# Substitutions in a minibinder against dethiobiotin synthetase

The target is the dethiobiotin synthetase protein from Halobacteria.

Target sequence: MGKRILVPVDGSEQAREAVDFALAEFPDAEMHLLHVINPADAGYSVQASMPTFSEEWYDRQKEQAENLFSEVESGATDFAGTFEEFVEVGKPTHTIVQHAEEHDVDQIVMGSHGRSGVTRILLGSVAETVVRRSPVPITVVR

Starting binder sequence: MLAITPEHRRDADGEPYLDIRSELEDEDGNTEYAHLLFYYEDAGVEQALELIDLILQARSLEAYRRIIARVAAAQ

Co-folded model of the target and the binder:
Amino acid sequence: MGKRILVPVDGSEQAREAVDFALAEFPDAEMHLLHVINPADAGYSVQASMPTFSEEWYDRQKEQAENLFSEVESGATDFAGTFEEFVEVGKPTHTIVQHAEEHDVDQIVMGSHGRSGVTRILLGSVAETVVRRSPVPITVVR
Amino acid sequence: MLAITPEHRRDADGEPYLDIRSELEDEDGNTEYAHLLFYYEDAGVEQALELIDLILQARSLEAYRRIIARVAAAQ
């Protein structure tokens, strides 16, 4: 039975490197591609206790996720496994850990930081938190 | 390509530790590996996370070897 591998994707170069690693390391896996839409990126107001994003913004985020998945899958010409696509709304760290638990994921493969990575610290806050909390092995790729 | 795989485990006595495996492959396909164990009561998860960040900084096999040797000597 092939492994079930969770690979969060966000369009960053680090996420692409993680995908490339996972495809090479687990060439016949069931690959879970996960994109997390974070409402905070839409200018969510904490003082108002309500998200302030539009349906147009959300639809655009879903389209971006579909494009990310398509790019990954079109580049995976030697991959013998399968892809399953997931778009979830929420905080990235919680969503990644929850997905791994709910779907009986065997391993997480992710980049060291995402689109808004910090200059000197290479282990981003999302990756760090997933390392602390992951119920399964997590590979961080650079 | 650098890959680091921490995994939370417990030993036979039930004591928790972080099992860290890492690999660096250079452009020529030369590869170095390391396997380090960090017990929570001794080194702590915080020290292990700092090590992960330090390993991520390695840009060559020589830098990688130096970092691993430094950590191994401190244990």
């Amino acid at each position: 039975m092939g492994k079930r591998i969770l690979v969060p994707v966000d369009g960053s170069e680090q996420a692409r490197e993680a995908v490339d690693f996972a495809l090479a390391e687990f060439p016949d896996a069931e690959m879970h591609l996960l994109h997390v839409i974070n409402p905070a990126d839409a200018g969510y107001s904490v003082q108002a206790s309500m998200p302030t994003f539009s349906e147009e913004w959300y639809d655009r985020q879903k389209e971006q996720a579909e494009n990310l998945f398509s790019e990954v899958e079109s580049g995976a010409t030697d991959f013998a496994g399968t892809f399953e696509e997931f778009v979830e709304v929420g905080k990235p760290t919680h969503t990644i850990v929850q997905h791994a638990e709910e779907h009986d994921v065997d391993q997480i493969v992710m980049g060291s930081h995402g689109r808004s990575g910090v200059t000197r610290i290479l282990l981003g806050s999302v990756a760090e938190t997933v390392v602390r909390r992951s119920p399964v092995p997590i590979t961080v790729v650079r | 390509m650098l890959a680091i795989t921490p995994e939370h485990r417990r030993d036979a006595d039930g004591e928790p530790y972080l099992d860290i495996r890492s690999e660096l492959e250079d452009e020529d396909g030369n590869t170095e590996y390391a396997h380090l164990l960090f017990y929570y009561e001794d080194a702590g998860v915080e020290q292990a996370l700092e090590l992960i960040d330090l390993i991520l900084q390695a840009r060559s096999l020589e830098a990688y070897r130096r970092i691993i040797a430094r950590v191994a000597a401190a244990q």

Nothing here is measured experimentally: all structures and binding outcomes are computed predictions.

## E to D at position 46

Given E to D at binder position 46, the model expects improved binding. In the binder's first helix, E46 forms a salt bridge with target R132 but also lies near the negatively charged target E128. The shorter aspartate keeps the bridge without that close approach, which probably relieves repulsion. This mutant becomes the reference, the best design so far, on which further substitutions are made.

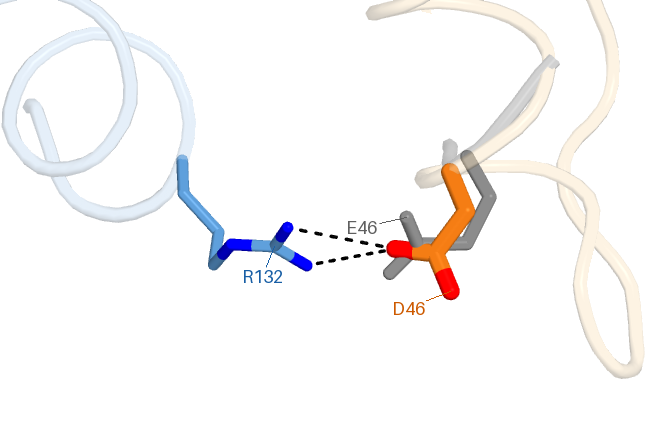
E to D at position 46 beside target R132, with the old side chain gray, the new one orange and the target blue. Throughout, dashed lines are the polar contacts of just the one model drawn; the discussion ignores those that don't recur across predictions.

## I to W at position 4

With I to W at position 4, predicted binding deteriorates sharply versus the reference. I4, in the binder's first strand, rests against target V140 and shares a backbone hydrogen bond with it. The mutant cannot be placed reliably on the target, perhaps because the bulky indole keeps the strands from pairing. I4 stays.

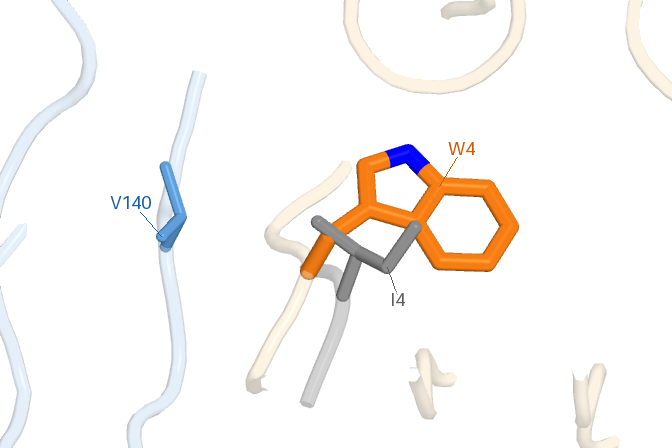
I to W at position 4, overlaid on the reference pose beside target V140.

## L to F at position 2

The mutant with L to F at position 2 has a far looser predicted grip. On the same binder strand, L2 pairs with the backbone of target R142 and packs against that residue. No dependable arrangement emerges with phenylalanine, suggesting that shape matters here as well as hydrophobicity. The reference keeps L2.

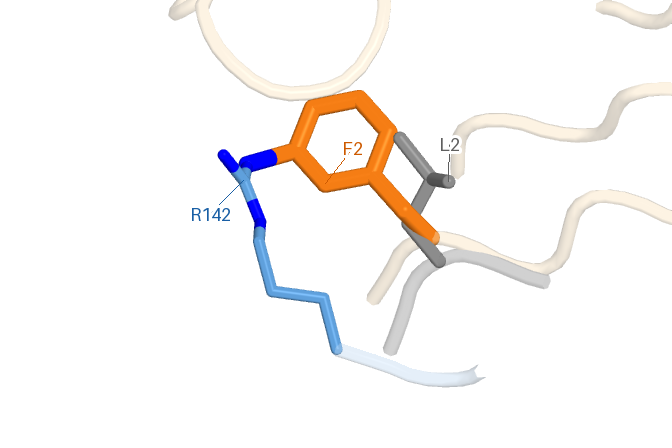
L to F at position 2, with target R142.

## D to K at position 46

Given D to K at position 46, the model expects greatly diminished binding. The binder's salt bridge partner for target R132 becomes a positive charge, and the complex is no longer well defined. Repulsion from that arginine is a likely cause, and D46 is retained.

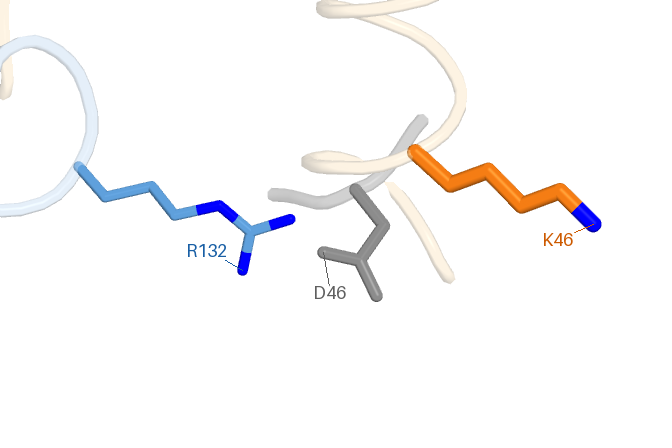
D to K at position 46, with target R132.

## L to G at position 49 and Q to V at position 57

With L to G at position 49 and Q to V at position 57, predicted binding falls far below the reference. Along the binder helix, L49 lies against target E128 and V131, and Q57 against target L122. The mutant has no trustworthy placement. Glycine removes a packing side chain, and both new residues suit helices less well, so either could be responsible. Neither is kept.

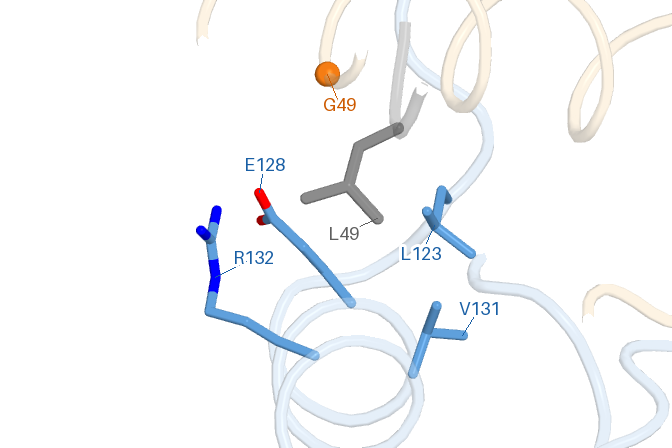
L to G at position 49, overlaid on the reference pose near target L123, E128, V131 and R132.

## V to L at position 45

The mutant with V to L at position 45 has a tighter predicted grip. Both side chains touch target R132 from the binder helix, so the contacts do not explain the gain. Leucine's longer reach or greater preference for helices may contribute. L45 joins the reference.

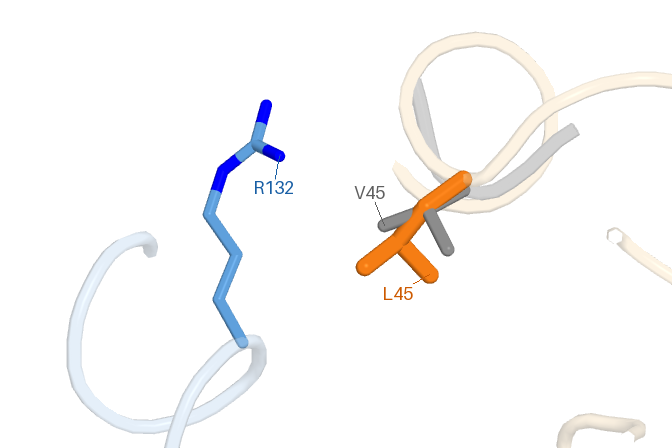
V to L at position 45, with target R132.

## P to A at position 6 and E to T at position 7

Given P to A at position 6 and E to T at position 7, the model expects improved binding. Binder A6 keeps backbone bonding to target I138 but gives up proline's packing on target V131 and I138. Binder T7 touches target P137 as glutamate does, while binder T5 loses its packing on target P137 and I138.

The gain may come from a more regular strand, since alanine restores a backbone NH and threonine favors extended conformations. Their contributions cannot be separated, and both enter the reference.

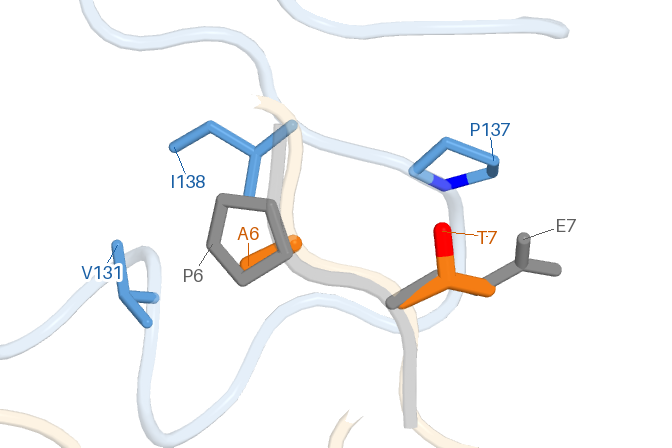
P to A at position 6 and E to T at position 7, with target V131, P137 and I138.

## A to L at position 6

With A to L at position 6, predicted binding holds about steady. Leucine keeps the backbone pairing and restores packing on target V131 and I138, while binder D53 loses its hydrogen bond to the backbone of target L122. The effects may cancel, or packing here may matter little. A6 remains.

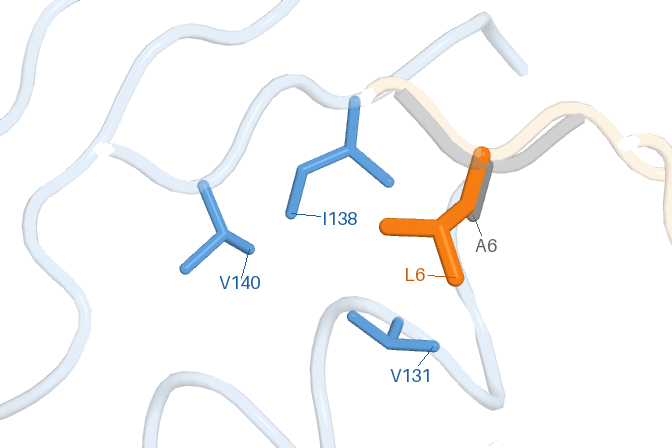
A to L at position 6, with target V131, I138 and V140.

## T to K at position 5 and I to W at position 52

The mutant with T to K at position 5 and I to W at position 52 has a much looser predicted grip. On the binder strand, lysine trades threonine's hydrogen bond to target T139 for contact with target P137. On the helix, tryptophan still meets target L123 and also reaches target V131 and V140. Binder D53 now touches target L122 without bonding to its backbone. Lost hydrogen bonds or crowding could outweigh the added packing, and both substitutions are dropped.

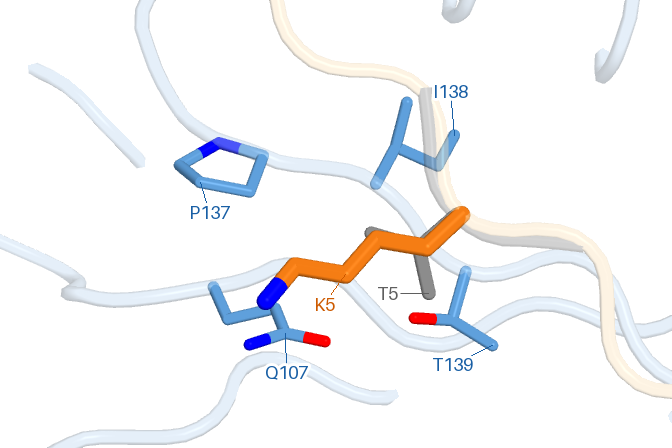
T to K at position 5, with target Q107, P137, I138 and T139.

## L to K at positions 2 and 56

Given L to K at both positions 2 and 56, the model expects severely diminished binding. Both binder leucines contact target R142, and L56, in the helix, also nestles against target S112, L122 and L123. The mutant finds no convincing position, plausibly because it brings positive charges to an arginine and a greasy patch. Both leucines stay.

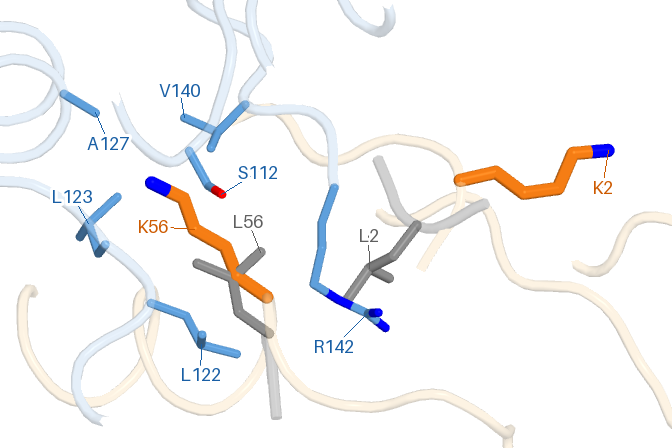
L to K at positions 2 and 56, overlaid on the reference pose near target S112, L122, L123 and R142.

## A to P at position 3

With A to P at position 3, predicted binding deteriorates. Either residue touches target F21, but binder D53 loses its hydrogen bond to target L122. Proline's constrained backbone may distort the binder's first strand, with effects that reach the helix. A3 is retained.

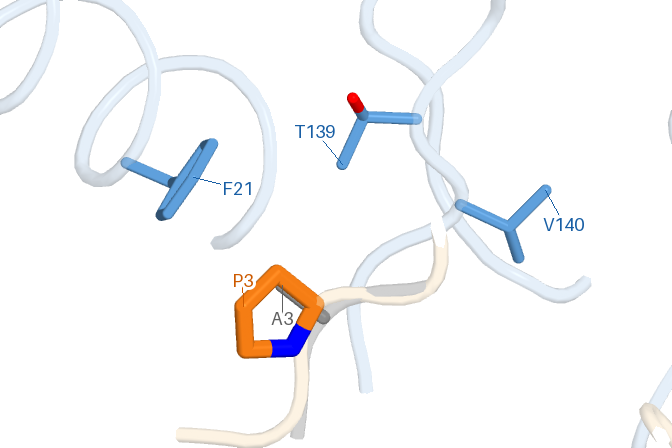
A to P at position 3, with target F21, T139 and V140.

## L to H at position 2

The mutant with L to H at position 2 has a looser predicted grip. Histidine preserves backbone pairing with target R142 but no longer packs against it. Binder A58 also loses its hydrogen bond to that arginine, and binder L56 its contact with target S112. As with phenylalanine, a flat ring seems a poor replacement for leucine, and the reference stands.

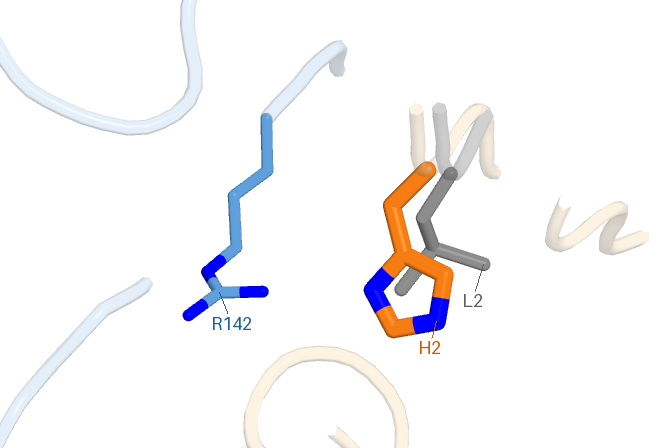
L to H at position 2, with target R142.

## M to W at position 1 and D to L at position 46

Given M to W at position 1 and D to L at position 46, the model expects essentially unaltered binding. Tryptophan keeps methionine's contact with target F21 but not target V141, and leucine gives up the bridge to target R132 without finding a lasting partner. Binder D53 swaps its bond to target L122 for packing. The salt bridge may therefore be dispensable, unless tryptophan compensates for its loss. Neither substitution is carried forward.

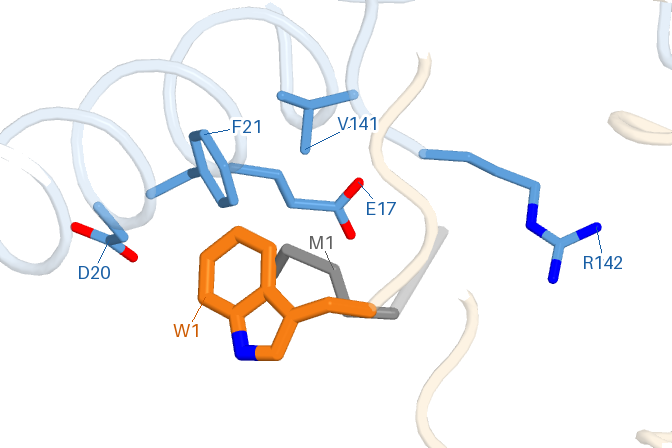
M to W at position 1, with nearby target residues including F21 and V141.

## E to R at position 23

With E to R at position 23, predicted binding improves over the reference. E23, on the binder's second strand, has no consistent target contact, whereas arginine forms a salt bridge with target E25. Offering a positive charge to this acid probably explains the gain, even though binder M1 loses contact with target V141. R23 joins the reference.

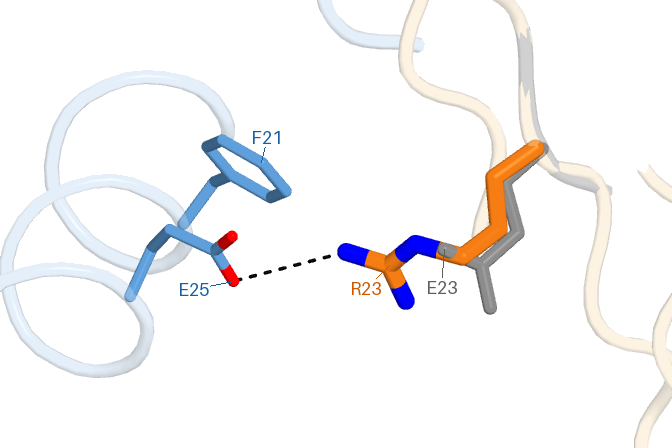
E to R at position 23, with target F21 and E25.

## L to A at position 2 and I to H at position 55

The mutant with L to A at position 2 and I to H at position 55 has a far looser predicted grip. Binder A2 still pairs with and touches target R142, which helix position 55 only grazes before and after. Binder L56 even gains contact with target V140. These contacts leave the loss unexplained, although removing large hydrophobic side chains could weaken the binder's own packing. The reference is unchanged.

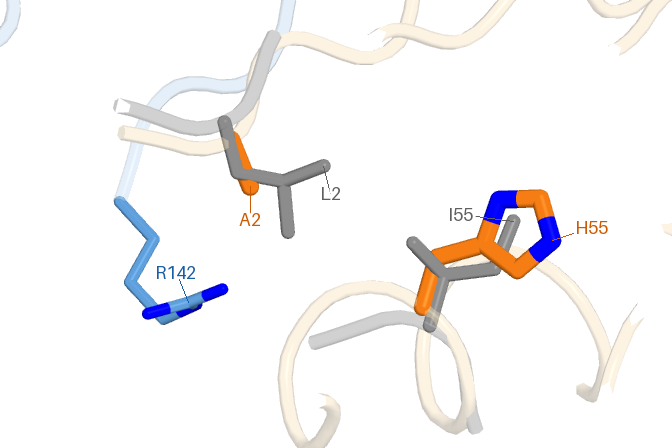
L to A at position 2 and I to H at position 55, with target R142.

## I to L at position 4 and L to Y at position 56

Given I to L at position 4 and L to Y at position 56, the model expects greatly diminished binding. Binder L4 keeps the backbone bond to target V140. Binder Y56 loses contact with target L122 and the bond to target R142, instead touching target V140 and bonding to its backbone. Binder H8 also stops packing on target R132. Tyrosine may be too large, or leucine may suit the strand less well than isoleucine. Both are discarded.

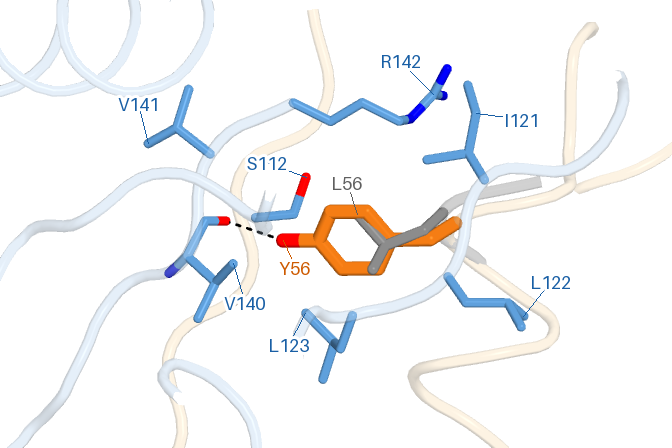
L to Y at position 56, with target S112, L122, L123, V140 and R142.

## L to V at position 56

With L to V at position 56, predicted binding stays roughly level with the reference. Valine retains contact with target S112 and the backbone hydrogen bond to target R142, but no longer packs on target L122, L123 or R142. A smaller aliphatic side chain apparently suffices, though the reference keeps L56.

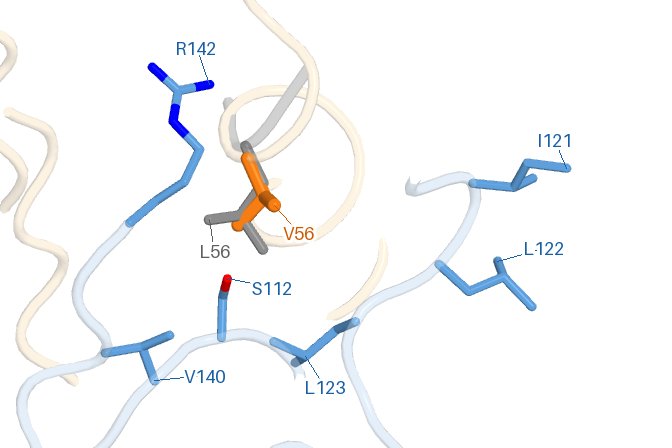
L to V at position 56, with target S112, L122, L123 and R142.

## The final design and what the target wants

The best design carries P to A at position 6, E to T at position 7, E to R at position 23, V to L at position 45 and E to D at position 46. Its predicted binding is far better than the starting binder's, and its interface is modelled with confidence.

Final binder sequence: MLAITATHRRDADGEPYLDIRSRLEDEDGNTEYAHLLFYYEDAGLDQALELIDLILQARSLEAYRRIIARVAAAQ

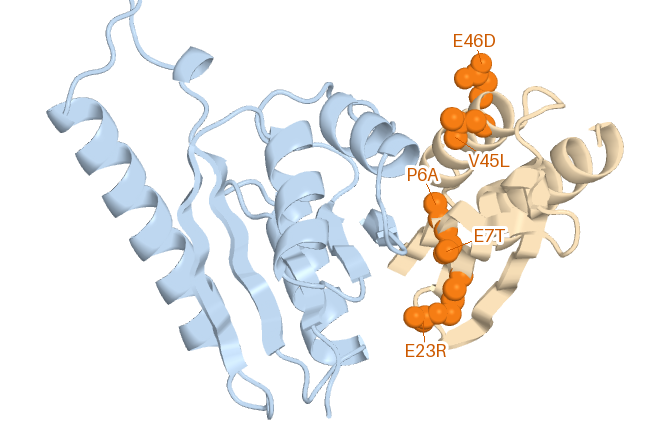
The final complex, with the target pale blue, the binder pale orange and side chains that differ from the start as orange spheres.

The predictions favor a binder strand whose positions 2, 4 and 6 pair with the backbones of target R142, V140 and I138. They prefer leucine at 2 and isoleucine at 4, and accept alanine or leucine at 6 alongside threonine at 7. Binder T5 adds hydrogen bonding to target T139, and binder H8 to target V131 and R132.

On the binder helix, they favor leucine at 45 and aliphatic side chains at 49, 52 and 56, facing the surface around target L122, L123 and V131. Charges do best when complementary: binder R23 meets target E25, and the short acid at binder position 46 meets target R132, although that bridge may not be essential.

The predictions argue against rings at binder positions 2 and 4, proline at 3 and lysine at 46. Lysine at 5, glycine at 49, tryptophan at 52, and lysine or tyrosine at 56 also look risky, but each appears only alongside another substitution that could share the blame.